Student: A phenylalanine on a short helix marks this site on the target, an RNA polymerase sigma-70 region 3 domain-containing protein from Ruminococcus.

The target is: MTTLGEDFGLTEYSDEFIKKIVSYRMNILKNSVPREYYTCEEIAEMENCSIDDVEKILAATAIMWTH

The starting minibinder is: SEPERIIEEAEREYRRQLREVEGDDSPEARARRASLREIINLLRRARRVLREAERNPEKPVAKRVLRIFSRLATASPEEILVYILLAVSVAENA

Co-folded model of the target and the binder:
């Protein structure tokens, strides 16, 4: 069975962590009030992880290409 | 296919939720409708991506897309939209 890490070149991260980081894009879609996307710094603070890990995951999944 | 049925059922549910807030002029209801329309648009894009991948399953991008969509069968409600976003991202950035 292929992991998300294998699909996206992110094999140092668990599926759960990848899904959690990506889910911050879904938070905007699920909330009742529109707001800007969370920054990588904000996500890193909320998840208590490095900004570099957040950036790497969002870049590899192509979720940050709109900027 | 099973992923297609899952996506169609999700779209019907989000369209139902959109109808429930249709007459409400509050800022909260307007934001909720905007969010629901974005989810519905994502689901429509996902169905197109899935159909193309199933039509051309030997392409490398199709193999990645189908692996991700195969996860929908065991996905929690929270995971469904994450997997759909990932699959659409793979296809649209190929």
């Amino acid at each position: 069975m292929t992991t998300l890490g294998e699909d996206f070149g992110l094999t140092e991260y668990s599926d759960e962590f990848i899904k959690k980081i990506v889910s911050y894009r879904m938070n905007i879609l699920k909330n009742s009030v529109p707001r800007e996307y969370y920054t990588c710094e904000e996500i890193a603070e909320m998840e208590n992880c490095s900004i570099d890990d957040v950036e790497k995951i969002l870049a590899a999944t192509a979720i940050m290409w709109t900027h | 296919s099973e992923p297609e049925r899952i996506i169609e059922e999700a779209e019907r549910e989000y369209r139902r939720q959109l109808r429930e807030v249709e007459g409400d002029d509050s800022p909260e209801a307007r934001a909720r409708r905007a969010s629901l329309r974005e989810i519905i648009n994502l689901l429509r894009r996902a169905r197109r991506v899935l159909r193309e991948a199933e039509r051309n399953p030997e392409k490398p991008v199709a193999k990645r897309v189908l692996r991700i969509f195969s996860r929908l069968a065991t996905a929690s409600p929270e995971e469904i939209l994450v997997y759909i976003l990932l699959a659409v991202s793979v296809a649209e950035n190929a």

How are edits to the binder judged?

Tutor: Each target–binder complex is modelled, so structures and outcomes alike are predictions rather than measurements. Each candidate is built on the best design so far, the baseline, and compared with it.

Student: Take L81W and L86M. Binder Leu81 touches target Met26, and Leu86 sits against target Leu4, Phe8, Val22 and Thr61.

Tutor: The pair is predicted to be very harmful. Tryptophan only grazes Met26, and methionine loses Thr61. Both are hydrophobic, so shape probably matters here.

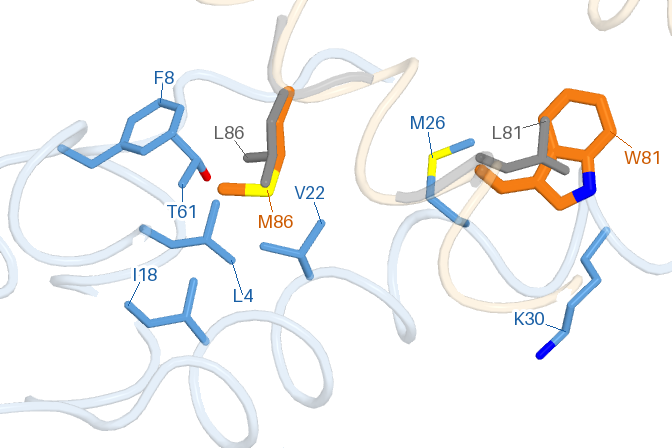
L81W and L86M near target Phe8, Met26 and Thr61, with old side chains gray, new ones orange and target residues blue. Dashes in these pictures mark polar contacts in a single prediction; the text counts only contacts that most of the models share.

Student: What about E38L, L81F and V82K? The originals meet target Leu29, Met26, and the Lys19, Val22, Ser23 patch, respectively.

Tutor: They are predicted to be very harmful. No reliable binding arrangement emerges, though a lysine beside target Lys19 could bring repulsion.

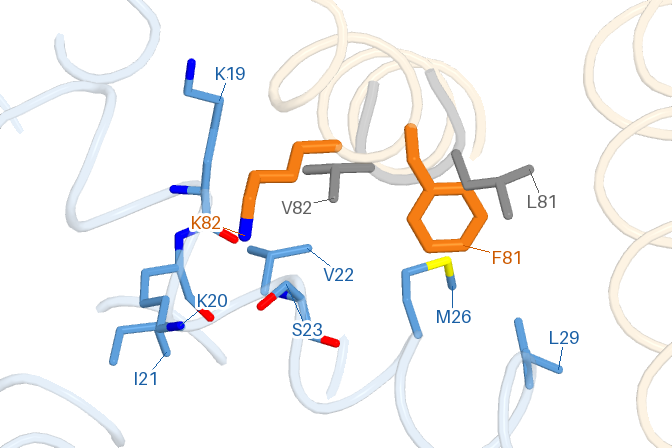
V82K and L81F overlaid on the baseline's pose, near target Lys19, Val22 and Met26.

Student: And L85F with L86S? Binder Leu85 rests on target Met26 and Ile63, and Leu86 on the patch around target Phe8.

Tutor: This is also predicted to be very harmful. The binder's placement is uncertain, but small, polar serine may leave that greasy patch uncovered.

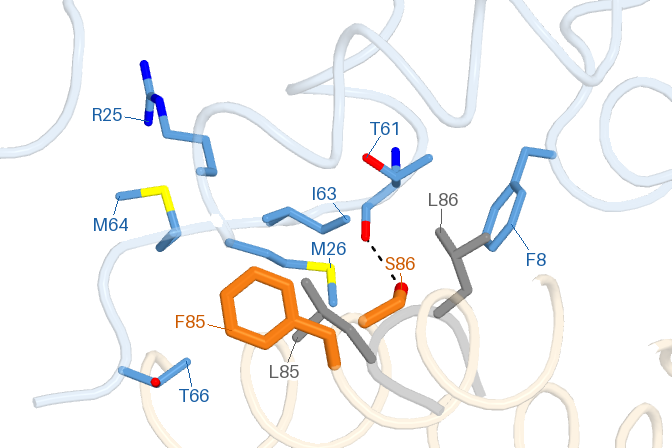
L85F and L86S near target Phe8, Met26 and Ile63.

Student: Next come S35A, L42Q and L81I. Binder Ser35 hydrogen-bonds to target Leu29's backbone, while Leu42 grazes target Met26 and Leu81 leans on it.

Tutor: These are predicted to be harmless, but are not kept. Alanine touches target Ile28 and Leu29, glutamine brushes Trp65, and isoleucine retains Met26. Serine's bond seems dispensable.

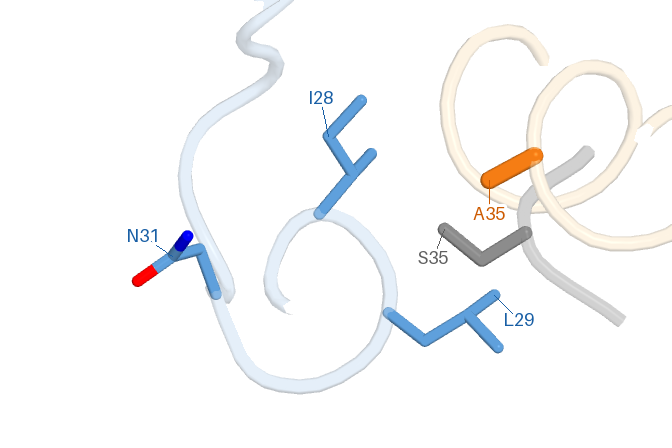
S35A near target Ile28, Leu29 and Asn31.

Student: How about R67K and V82S? Binder Arg67 touches target Thr2 and pairs with Asp7; Val82 covers the patch around target Val22.

Tutor: They are predicted to be harmful. Lysine contacts target Met1 instead, and serine scarcely reaches the patch. Either the lost salt bridge or the thinner packing could be responsible.

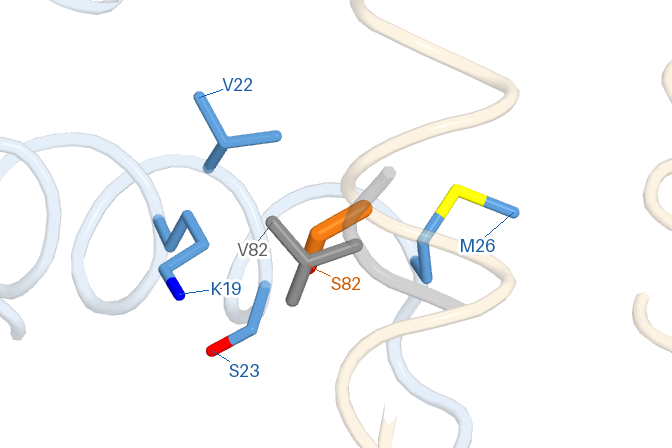
V82S near target Lys19, Val22 and Ser23.

Student: What of I39V, where isoleucine touches target Leu29, with V82L on that same Val22 patch?

Tutor: That candidate is predicted to be harmful. Valine keeps Leu29, but leucine trades target Val22 and Ser23 for Met26, suggesting that a compact side chain fits position 82 better.

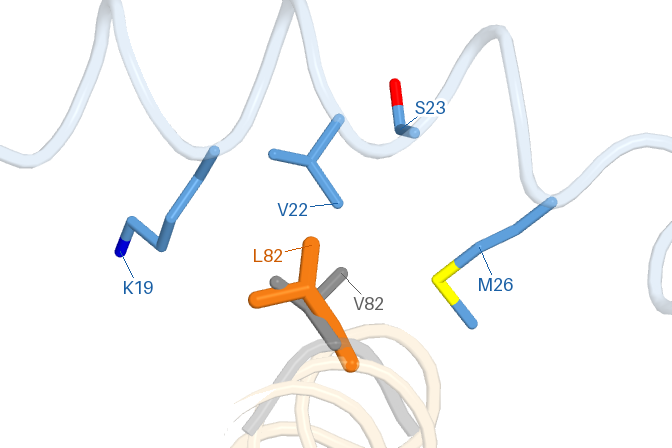
V82L near target Val22, Ser23 and Met26.

Student: Consider A31I, S35Q and L85Y. The originals touch target Ser32 and Pro34, Leu29, and Met26 and Ile63, respectively.

Tutor: Together they are predicted to be very helpful, and become the baseline. Isoleucine keeps Pro34, and glutamine Leu29. Tyrosine, on binder helix 4, adds packing against target Val22 and Thr61, and hydrogen-bonds to Arg25 and Thr61's backbone. A ring with a polar tip plausibly suits this polar-edged hydrophobic surface, though no edit can take sole credit.

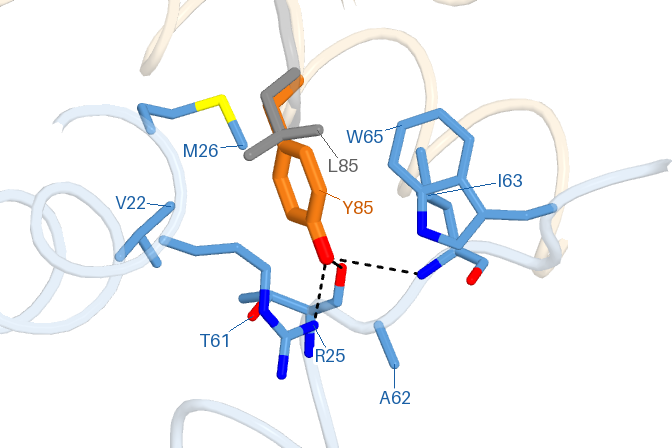
L85Y near target Arg25, Met26, Thr61 and Ile63.

Student: Then L42Y and Y85H? Binder Leu42 now touches target Trp65, and Tyr85 holds those contacts.

Tutor: The combination is predicted to be harmful. The new tyrosine keeps Trp65. Histidine retains the backbone bond but loses target Arg25 and the packing on Thr61, perhaps because it is shorter.

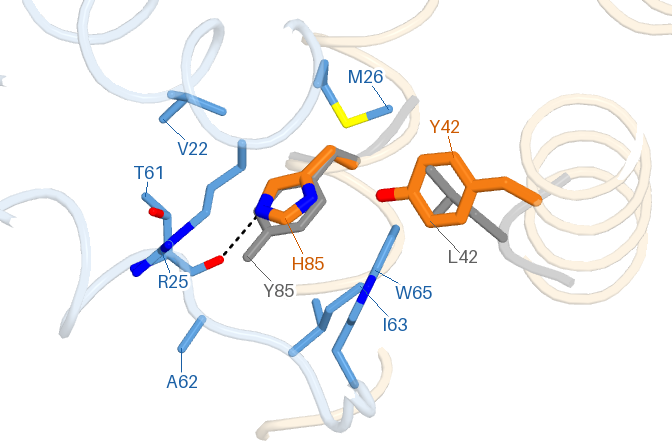
Y85H and L42Y near target Arg25, Thr61 and Trp65.

Student: What about Q35S, beside target Leu29, with Y85F, where tyrosine bonds to target Arg25 and Thr61?

Tutor: This is predicted to be harmful. Serine still touches Leu29, and phenylalanine still packs but makes neither bond. The hydroxyl may matter, although binder Arg32 also loses a backbone bond.

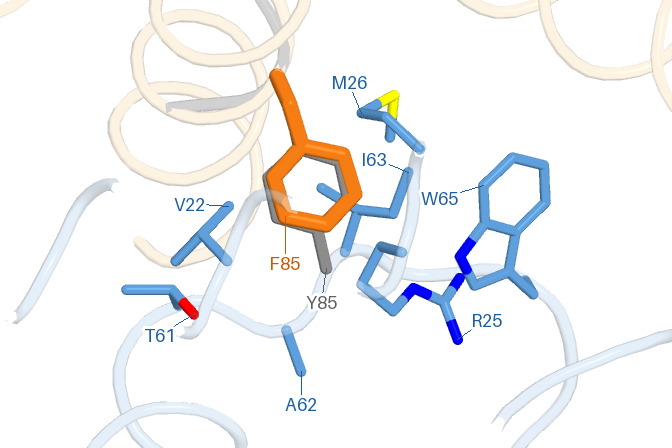
Y85F near target Arg25, Thr61 and Ile63.

Student: And R32Q with Y83V? Binder Arg32 bonds to target Leu29's backbone, and Tyr83 to target Lys19.

Tutor: They are predicted to be harmless, and the baseline stays. Glutamine only brushes target Pro34, and valine finds no lasting partner, so both original bonds appear peripheral.

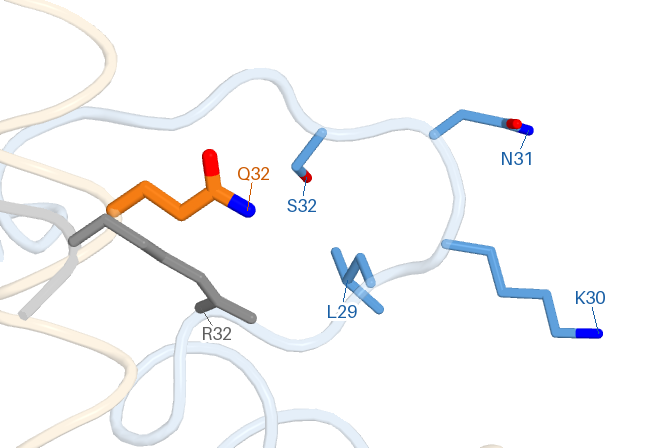
R32Q near target Leu29, Lys30 and Ser32.

Student: Next are Y14W, Q35Y and V82Y. The originals graze target Lys30, touch Leu29 and cover the Val22 patch, respectively.

Tutor: The trio is predicted to be very harmful. No dependable complex results, so contacts cannot explain it, but the larger rings may crowd the interface.

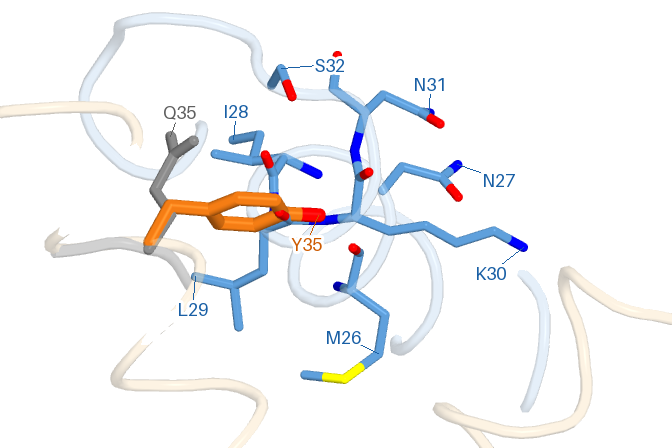
Q35Y overlaid on the baseline's pose, near target Ile28, Leu29 and Lys30.

Student: How do K59V and Y85L fare? Binder Lys59 lies in a loop without a steady partner; Tyr85 reaches target Arg25 and Thr61.

Tutor: They are predicted to be very harmful. Valine stays clear, and leucine touches only target Arg25 and Ile63. Binder Ser89 also loses its packing, so the surrounding interface may loosen.

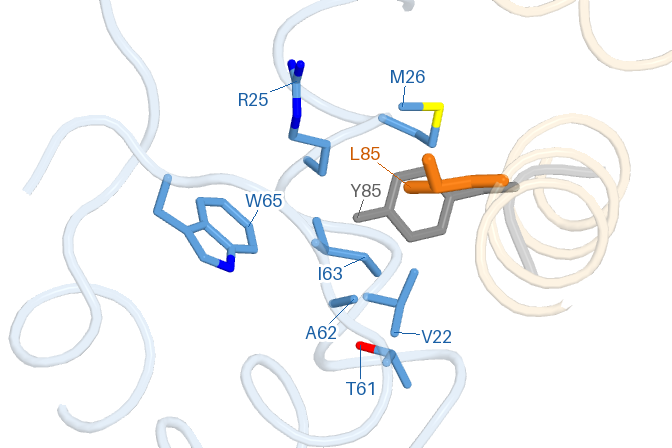
Y85L near target Arg25, Thr61 and Ile63.

Student: What about V61A and E78D? Binder Val61 has no lasting target contact, and Glu78 skims target Lys30.

Tutor: This pair is predicted to be helpful and joins the baseline. Aspartate forms a salt bridge with Lys30, perhaps because its shorter chain positions the charge better. Alanine stays off the interface but could contribute indirectly.

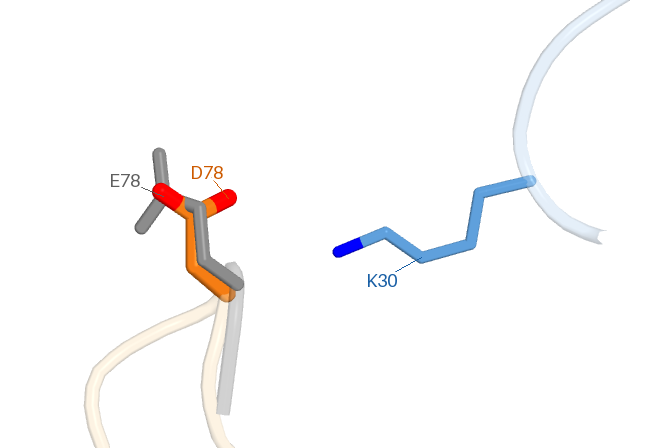
E78D near target Lys30.

Student: And R71K with L86V? Binder Arg71 engages target Thr2, Leu4 and Asp15; Leu86 touches target Leu4, Phe8 and Thr61.

Tutor: These are predicted to be very harmful. Lysine holds none of arginine's contacts, and valine touches only target Phe8 and Val22. Preserving charge and greasiness apparently cannot replace reach and shape.

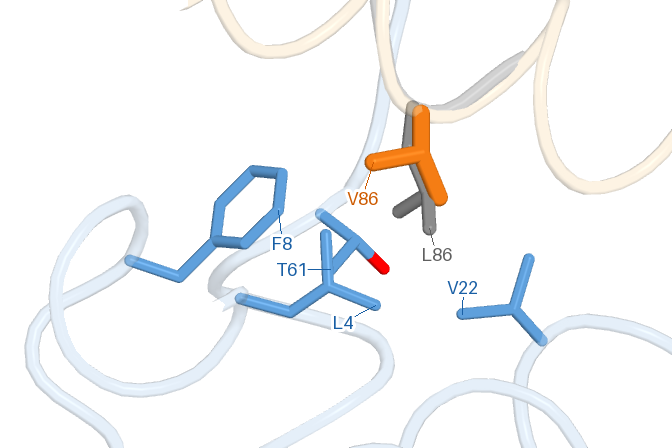
L86V near target Leu4, Phe8, Val22 and Thr61.

Student: Consider P77W and S89H. Binder Pro77 grazes target Lys30; Ser89 touches target Phe8 and bonds to Thr61's backbone.

Tutor: The candidate is predicted to be very harmful. Tryptophan finds no steady partner, yet histidine adds backbone bonds to target Ala60 and Ala62. The contacts do not explain this well; replacing proline may disturb helix 4.

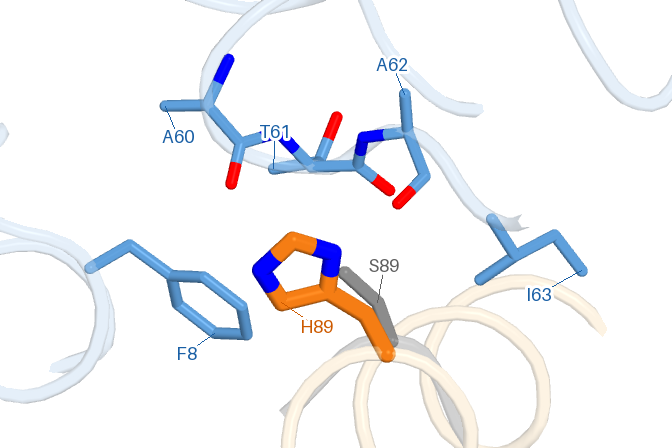
S89H near target Phe8, Ala60, Thr61 and Ala62.

Student: What of I39T with Y85L? Binder Ile39 touches target Leu29, and Tyr85 covers target Val22, Met26, Thr61 and Ile63.

Tutor: They are predicted to be harmless, leaving the baseline unchanged. Threonine keeps Leu29, and leucine meets target Met26, Ile63 and Trp65. Leucine's effect here seems to depend on the accompanying edits and baseline.

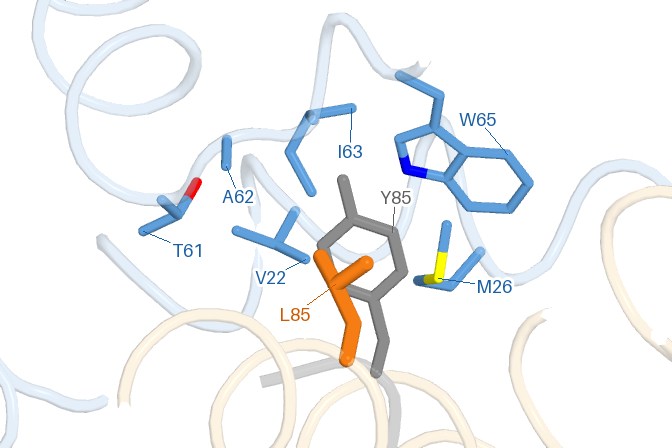
Y85L near target Met26, Ile63 and Trp65.

Student: Which design is best overall?

Tutor: The one carrying A31I, S35Q, V61A, E78D and L85Y, predicted to be far better than the start: SEPERIIEEAEREYRRQLREVEGDDSPEARIRRAQLREIINLLRRARRVLREAERNPEKPAAKRVLRIFSRLATASPDEILVYIYLAVSVAENA

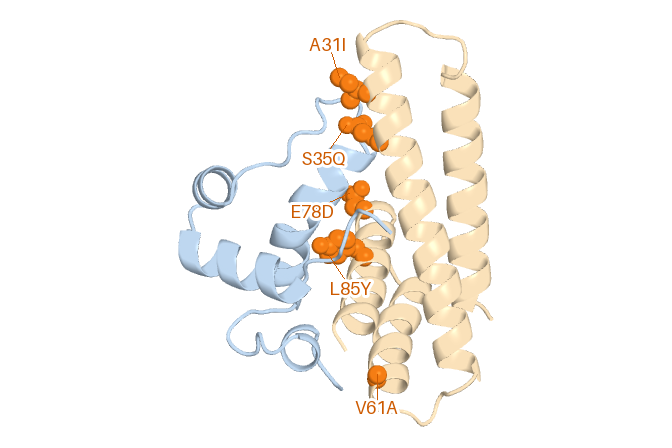
The final complex, with the target pale blue, the binder pale orange and side chains differing from the start as orange spheres.

Student: So what does this target want from a binder?

Tutor: The predictions favor a closely fitted helix 4: compact Val82 against target Val22, Leu86 against target Leu4 and Phe8, and leucine or isoleucine at 81 against target Met26. At binder position 85 they favor tyrosine, which both packs and bonds to target Thr61's backbone, though leucine is tolerated in one setting.

Around that core, they favor complementary charges: binder Arg67, Arg71 and Asp78 facing target Asp7, Asp15 and Lys30. Binder Ile31 and Gln35 cover target Pro34 and Leu29, while binder positions 32 and 83 look more forgiving.

Because the edits come in groups, individual blame is uncertain. Still, the predictions argue against polar or larger residues at 82, aromatic rings at 81, replacing Leu86, and swapping Arg67 or Arg71 for lysine.